The target is a eukaryotic HIT domain-containing protein: MENLSLCRRFDKILSKEINATIVYEDDKALAFRDIEPQAPVHVILIPKQRDGLTRLANAEKRHRDILGHLLYVAKKIGEQEKLQEGYRVVINDGPKGCQSTYHLHLHIMGGRQMKWPPG

The starting nanobody, numbered sequentially rather than by an antibody scheme, is: QVQLVESGGGLVQPGGSLRLSCAASGSISIILWMGWYRQAPGEQRESVASMNKDGTAYYADSVKGRFTISRDNAKNTVALQMNSLKPEDTAVYYCHAVVREGLVADRYWGQGTQVTVSS

The predicted pose of the binder on its target:
Amino acid sequence: MENLSLCRRFDKILSKEINATIVYEDDKALAFRDIEPQAPVHVILIPKQRDGLTRLANAEKRHRDILGHLLYVAKKIGEQEKLQEGYRVVINDGPKGCQSTYHLHLHIMGGRQMKWPPG
Amino acid sequence: QVQLVESGGGLVQPGGSLRLSCAASGSISIILWMGWYRQAPGEQRESVASMNKDGTAYYADSVKGRFTISRDNAKNTVALQMNSLKPEDTAVYYCHAVVREGLVADRYWGQGTQVTVSS
């Protein structure tokens, strides 16, 4: 199980207890700007309900609809942020994937040339 | 609140040079990214060059070797030295900044400055 007590920043953003620059919200997902952006556009996209999705590796067949929705929202954010020349969507999984917050989140990064190879 | 003020646009012949400048003012904690985008008539806005607070620069392939971005962190300014200009560089150039204000980060745009490369 994730260190749920350490996920409190995302929980506080979801509850509006702390401020974040919200760039997208619907009934299932919330996206906000990273406060330490690694690109001129760096948006964090999360499902509003954790539903056991502390990391991608915990996804089950029943999560396909929310995972598909999150990828579709990532595409919408790319359009809103004017990233027509391209962007990168990243999910960090586990310690070797550099995951530090165990609530599933997607990084949408763009507004500059992304490095090759990734990582 | 942050304001970005651009200067240095104008009309230049092919092969010529221009230097764009942009100054940020207002309530600034730290500027995480500064850079330049451009939009030609009928085209989508594209990134030209950007630089993070540590001085790492990123360029579009179409301008590499011709354009140089620089930042003065003490004055909160960014400049774009544009050499060997081509008609294809004709566009409105926008200054862009990502600024941390307290515990949030936001994106800011200038009003744009016209660059026209023609005989």

Every structure and outcome here reflects how a computer model sees the interface, and none comes from an experiment.

## Serine 50

Binder S50, in CDR2, only grazes target P40, G111 and R112. What does S50I do?

It is predicted to improve binding, and joins the working design. The isoleucine packs against target P40, probably because a larger, nonpolar side chain suits the proline ring better than a small hydroxyl group does.

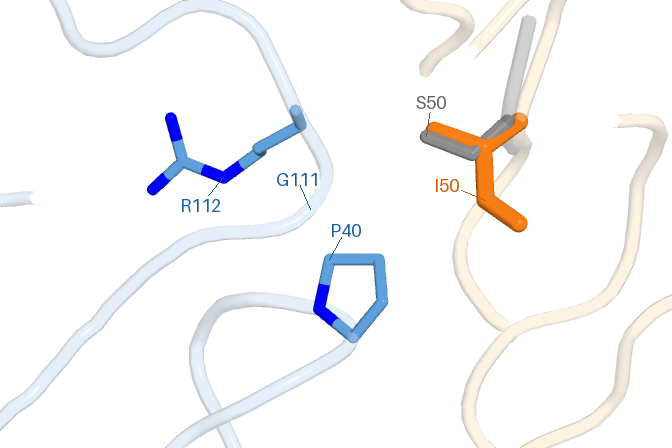
S50I beside target P40, G111 and R112, with the old side chain in gray, the new one in orange and target residues in blue. In every panel, a dashed line is a polar contact in that particular model; only those that persist from model to model count as bonds in the text.

## Arginine 107

Binder R107, in CDR3, forms a salt bridge with target E81 and rests against target V41 and R33, despite sharing the latter's positive charge. How does R107N fare?

Predicted affinity falls sharply, and the model can no longer place the nanobody with confidence. Asparagine is short and neutral, so the lost salt bridge and packing likely outweigh any relief from repulsion.

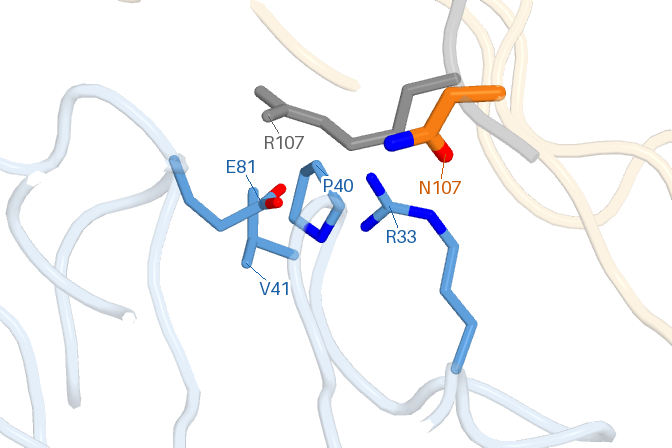
R107N with target R33, P40, V41 and E81.

## Leucine 32 and tyrosine 58

Binder L32, in CDR1, lies against target P37, and binder Y58, in CDR2, against target R112. What follows from L32D+Y58N?

The pair is predicted to impair binding severely, leaving no reliable pose. Both edits trade a packing surface for a small polar group, and either could be responsible.

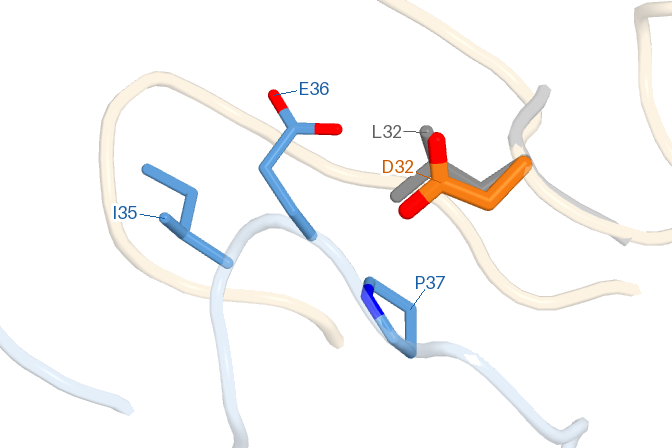
L32D near target I35, E36 and P37, overlaid on the earlier design's pose.

## Two positions in CDR2

Binder I50 touches target P40, while binder Y58 leans on target R112. Is I50V+Y58M, which keeps both side chains largely nonpolar, an advantage?

No, predicted affinity drops steeply, and the docking becomes uncertain. Valine has less reach and methionine lacks a flat ring to lay against arginine, but the two effects cannot be separated.

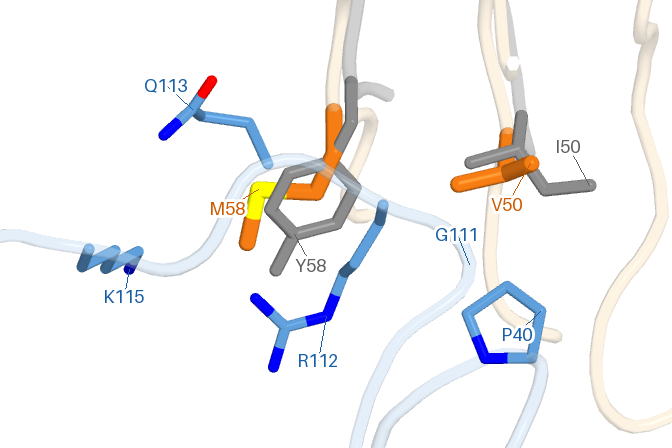
I50V+Y58M with target P40, G111, R112, Q113 and K115.

## Positions 50 and 107

I50S+R107D restores the binder's original serine beside target P40 and reverses the charge of the residue touching target R33, V41 and E81. What is the result?

Predicted binding is far weaker, with no dependable pose. The starting design docked with serine, so suspicion falls on the aspartate, which might attract target R33 but could repel E81. The variant does not test it alone.

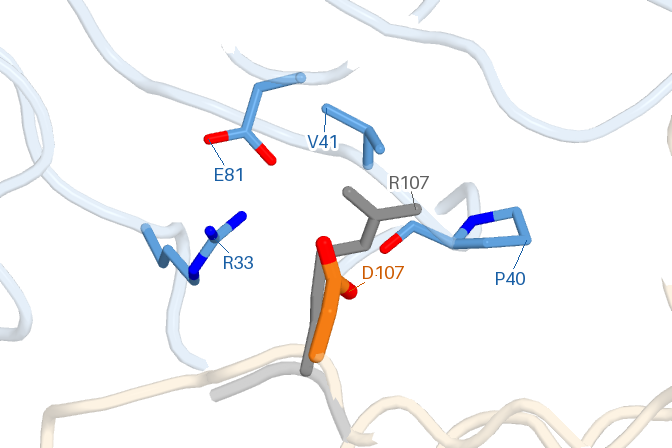
R107D among target R33, P40, V41 and E81, superimposed on the earlier pose.

## The arginines of CDR3

Binder R100 forms a salt bridge with target E36, packs on target I35 and hydrogen-bonds to its backbone. Binder R107 pairs with target E81. What happens with R100N+R107N?

Predicted affinity plunges, and no trustworthy complex emerges. R107N was already very costly alone, so this says little about position 100.

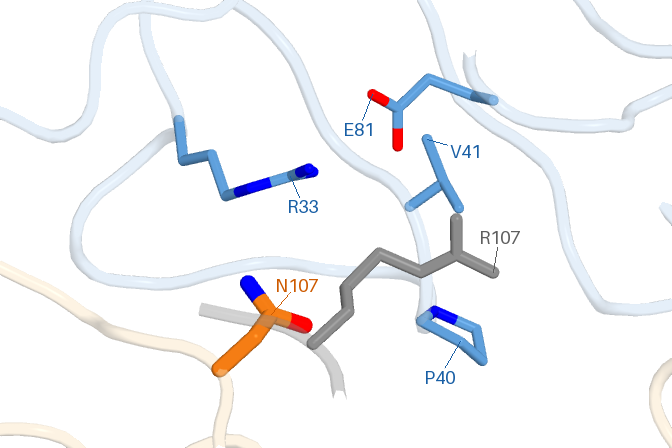
R107N, one of the two edits, with target R33, P40, V41 and E81.

## Tyrosine 58 and arginine 100

Binder Y58 contacts target R112, and binder R100 contacts target I35 and E36. Does Y58D+R100V suit these neighbors?

The variant is predicted to impair binding greatly, and its placement is unresolved. Aspartate could in principle pair with target R112, and valine pack with I35. However, an aromatic ring and a salt bridge disappear together, and either loss may matter.

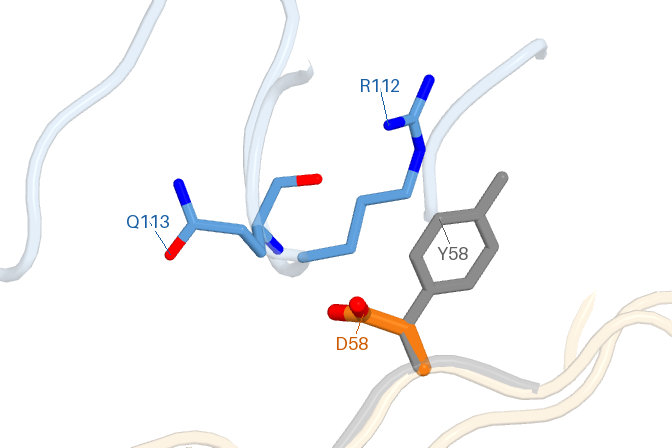
Y58D near target R112 and Q113, laid over the earlier pose.

## Glycine 102

Binder G102, in CDR3, merely brushes target I35. What does adding a side chain through G102L achieve?

Predicted affinity falls a long way. Leucine makes no more contact than glycine did, and binder W33, in CDR1, stops packing against target P37. The loop may need a backbone shape that glycine adopts more easily than other residues.

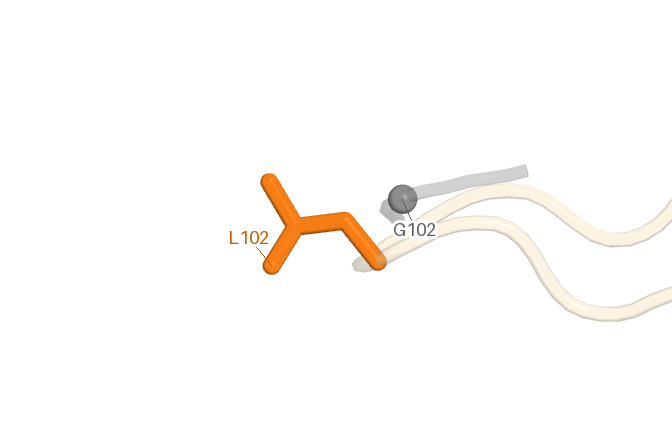
G102L, with no target residue near enough to be drawn.

## Valine 104

Binder V104, in CDR3, sits against target N19 and A20. How does the more polar V104N compare?

It is predicted to impair binding. Asparagine keeps target A20 and hydrogen-bonds to the backbone of target T21, but leaves N19. Binder Y37 and A105 gain packing on target G111 and P37 respectively, while binder W33 loses its packing on P37. The contacts give no clear explanation, though this shift may cost more than the hydrogen bond returns.

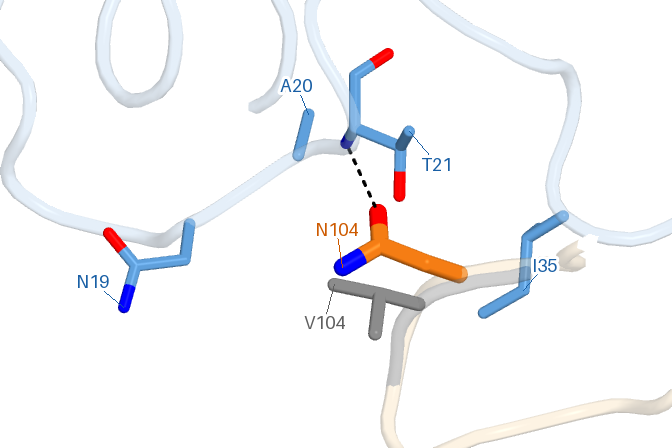
V104N with target N19, A20, T21 and I35.

## Two charges in CDR3

In the working design, binder R100 makes a salt bridge with target E36, and binder D106 makes one with target R33. Where does R100G+D106N lead?

It leads to much lower predicted affinity and no convincing pose. Both charge pairs are removed, and glycine may also loosen the loop, so neither edit can be singled out.

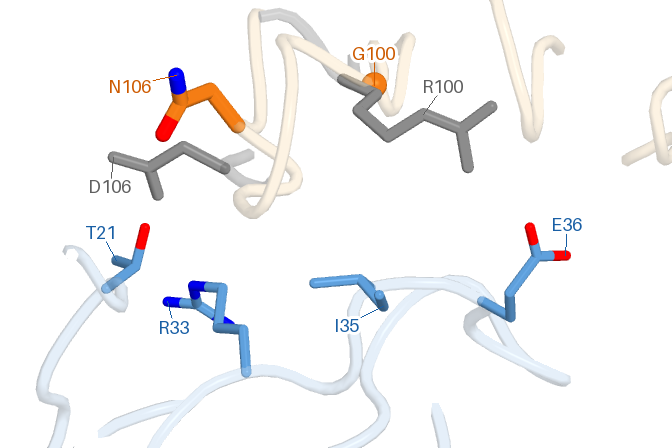
R100G+D106N with target T21, R33, I35 and E36.

## Tryptophan 33 and valine 98

Binder W33 spreads over target P37, Q38, A39, P40 and R112, and hydrogen-bonds to the P37 backbone. Binder V98, in CDR3, also meets target P40. What comes of moving aromatic bulk between them with W33L+V98F?

Modelled binding weakens drastically, and the pose becomes doubtful. Leucine lacks tryptophan's broad face and side-chain hydrogen bond donor, while phenylalanine may crowd target P40. Either or both could explain it.

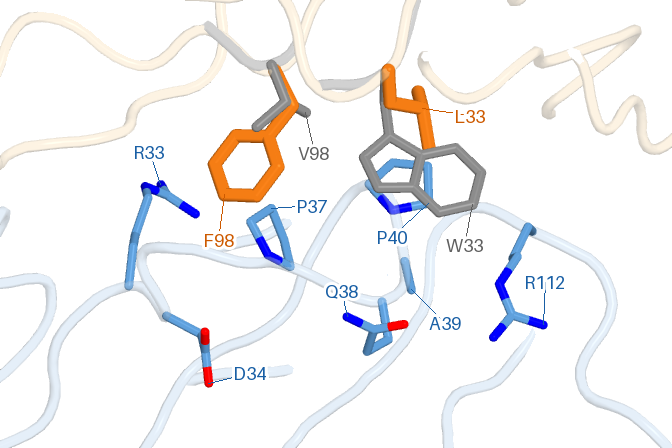
W33L+V98F overlaid on the earlier pose, with target residues including P37, Q38, A39, P40 and R112.

## A branched residue at 102

Binder G102 lies just at the edge of target I35. Does G102V behave differently from the leucine edit?

It too is predicted to impair binding heavily, this time without a credible pose. Valine branches right beside the backbone, so the result fits the idea that the loop needs glycine's freedom.

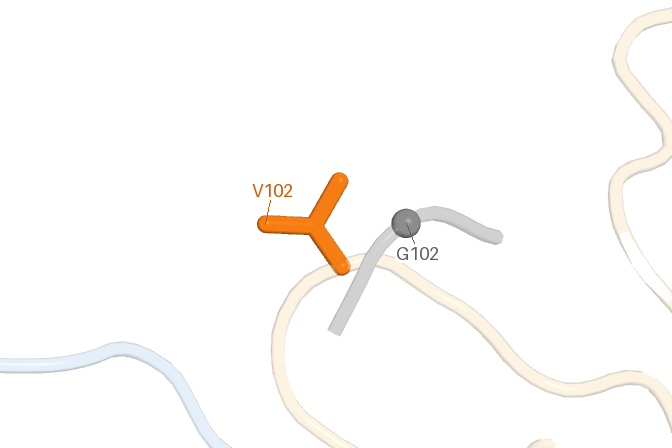
G102V superimposed on the earlier pose, with no target residue close enough to show.

## Alanine 105

Binder A105, in CDR3, hydrogen-bonds to target T21 through its own backbone. What is the effect of A105V?

Predicted affinity rises, and the edit is carried forward. Valine keeps the hydrogen bond and adds packing against target R33 and I35, apparently filling space that alanine left open. Nearby, binder L103 gains contact with target I18, while binder V104 loses target N19.

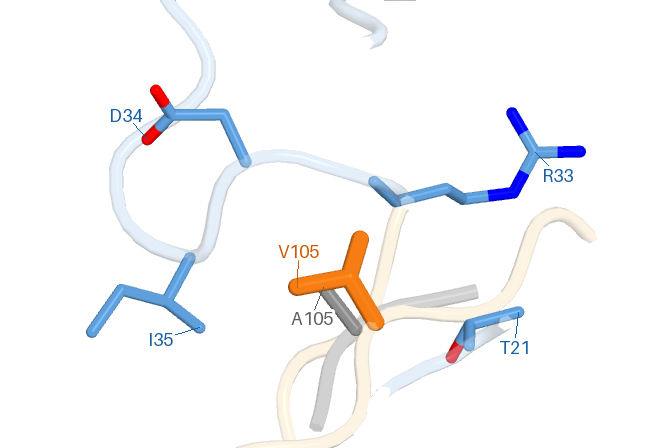
A105V with target T21, R33, D34 and I35.

## Leucine 103

Binder L103, in CDR3, now touches target I18 and I35. What does the aromatic ring of L103Y change?

Predicted affinity stays about level, so the working design keeps leucine. Tyrosine holds both isoleucines and also reaches target R9, and binder V104 regains target N19. Either side chain seems able to cover this nonpolar patch, and more contacts need not mean a better prediction.

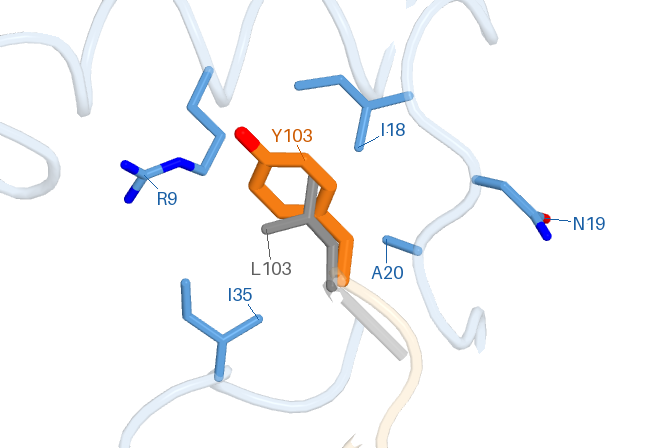
L103Y with target R9, I18, N19, A20 and I35.

## Aspartate 54 and leucine 103

Binder D54, in CDR2, has no consistent contact with the target, while binder L103 rests on target I18 and I35. How does D54N+L103Y do?

It is predicted to improve binding, and both edits enter the working design. Tyrosine packs on the same isoleucines, and binder V104 again meets target N19. Since L103Y alone made little difference, the comparison points to D54N, at least alongside tyrosine. Yet the asparagine has no lasting target contact either, so the contacts do not explain the gain.

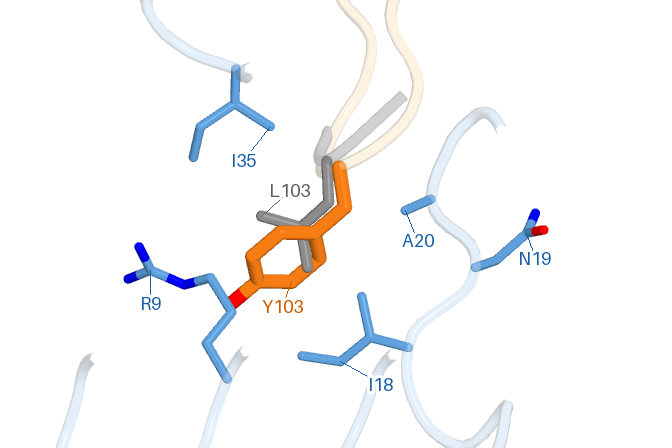
L103Y, one edit of the pair, with target R9, I18, N19, A20 and I35.

## Proline at 102

Binder G102 still only skims target I35. What if G102P stiffens the loop?

Predicted affinity falls markedly, and the proline makes no stable target contact. Binder V104, V105 and D106 pick up contacts with target A20, P37 and T21 respectively. But binder W33 and Y37 lose packing on target P37 and G111, and binder R100 loses its hydrogen bond to the target I35 backbone. As with leucine and valine, a restricted backbone probably disturbs the wider fit.

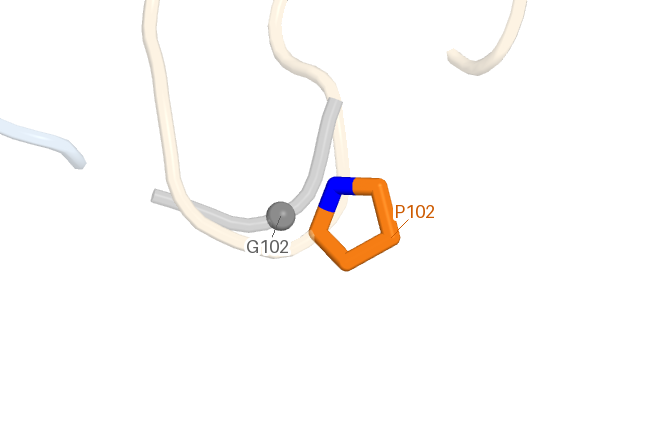
G102P, with no target residue within drawing range.

## The aromatics at 33 and 58

Binder W33 covers target P37 through P40, and both it and binder Y58 touch target R112. How does the interface respond to W33I+Y58D?

The variant is predicted to impair binding badly and yields no secure pose. Both rings that met target R112 are gone, which plausibly strips away important packing, though their separate shares are unknown.

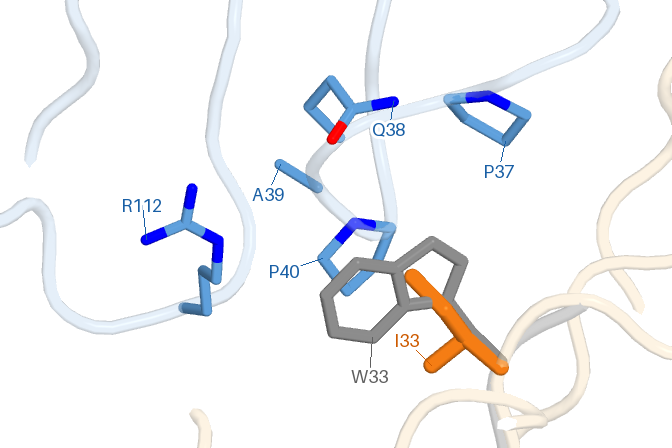
W33I laid over the earlier pose, with target P37, Q38, A39, P40 and R112.

## Leucine 32 and valine 104

Binder L32 contacts target P37, and binder V104 contacts target N19. What does L32I+V104R bring?

Predicted affinity goes up, and the working design takes both edits. Isoleucine stays on target P37, while arginine packs along target N19 and T21. Binder W33 gains a hydrogen bond to the backbone of target A39, and binder R100 loses its bond to the target I35 backbone. Arginine's long stem may offer packing that the short asparagine could not, but the gain cannot be assigned to either edit.

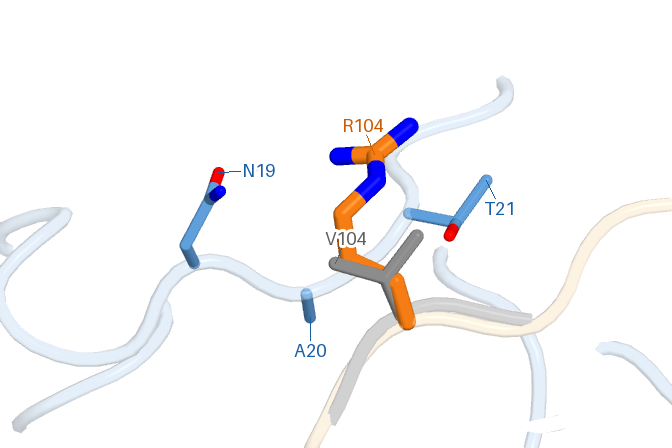
V104R with target N19, A20 and T21.

## Tyrosine 58 alone

Binder Y58 now lies against both target R112 and K115. What happens when Y58G removes the side chain?

Predicted affinity collapses, and the model finds no pose it trusts. This single edit shows that the position matters in the predictions, probably because the ring supports those long, positively charged side chains, although glycine may also loosen the backbone.

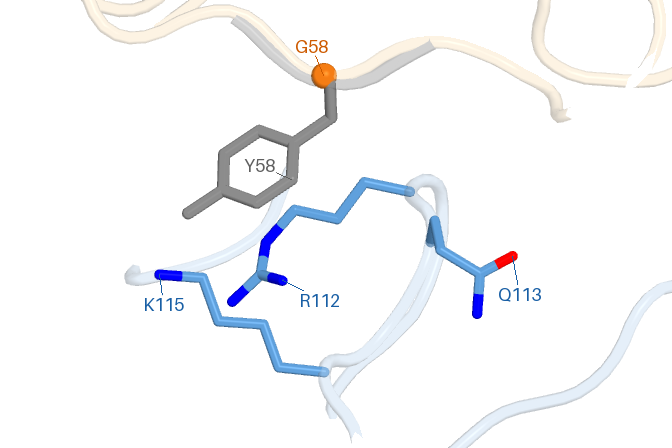
Y58G with target R112, Q113 and K115.

## What the predictions favor

The best design carries L32I+S50I+D54N+L103Y+V104R+A105V. It has a confidently modelled interface and is predicted to bind far better than the starting nanobody.

Its sequence is: QVQLVESGGGLVQPGGSLRLSCAASGSISIIIWMGWYRQAPGEQRESVAIMNKNGTAYYADSVKGRFTISRDNAKNTVALQMNSLKPEDTAVYYCHAVVREGYRVDRYWGQGTQVTVSS

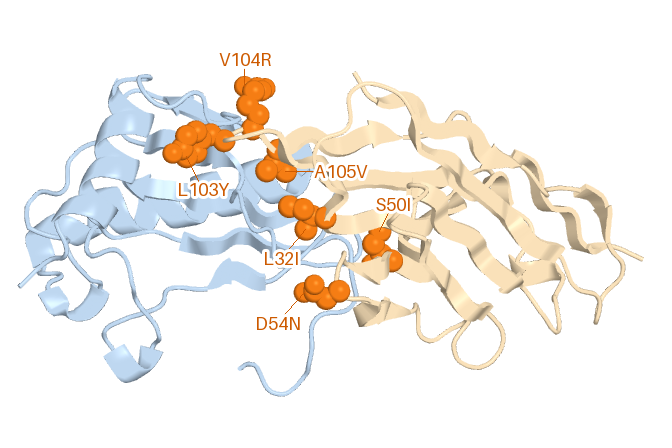
The whole complex, with the target in pale blue, the binder in pale orange and side chains that differ from the start as orange spheres.

The predictions favor nonpolar cover for the target loop from P37 to P40, supplied by binder W33, I32, I50 and V98. Beside it, they favor an aromatic ring at binder 58 against target R112 and K115. The binder's framework adds hydrogen bonds from Y37 to the target G111 backbone and from S47 to target E85.

In CDR3, they favor a long, positive side chain at 107 reaching target E81, and valine at 105 against target R33 and I35. Leucine or tyrosine at binder 103 suits target I18 and I35. The best design also pairs binder R100 with target E36 and lays binder R104 along target N19 and T21, though the evidence for these, as for W33 and V98, comes only from paired edits.

The predictions argue against replacing binder G102, shortening and neutralizing R107, stripping the ring from Y58 or placing asparagine at 104. They also warn against trading away the packing of binder W33 on target P37, a loss that accompanies several of the weaker predicted complexes.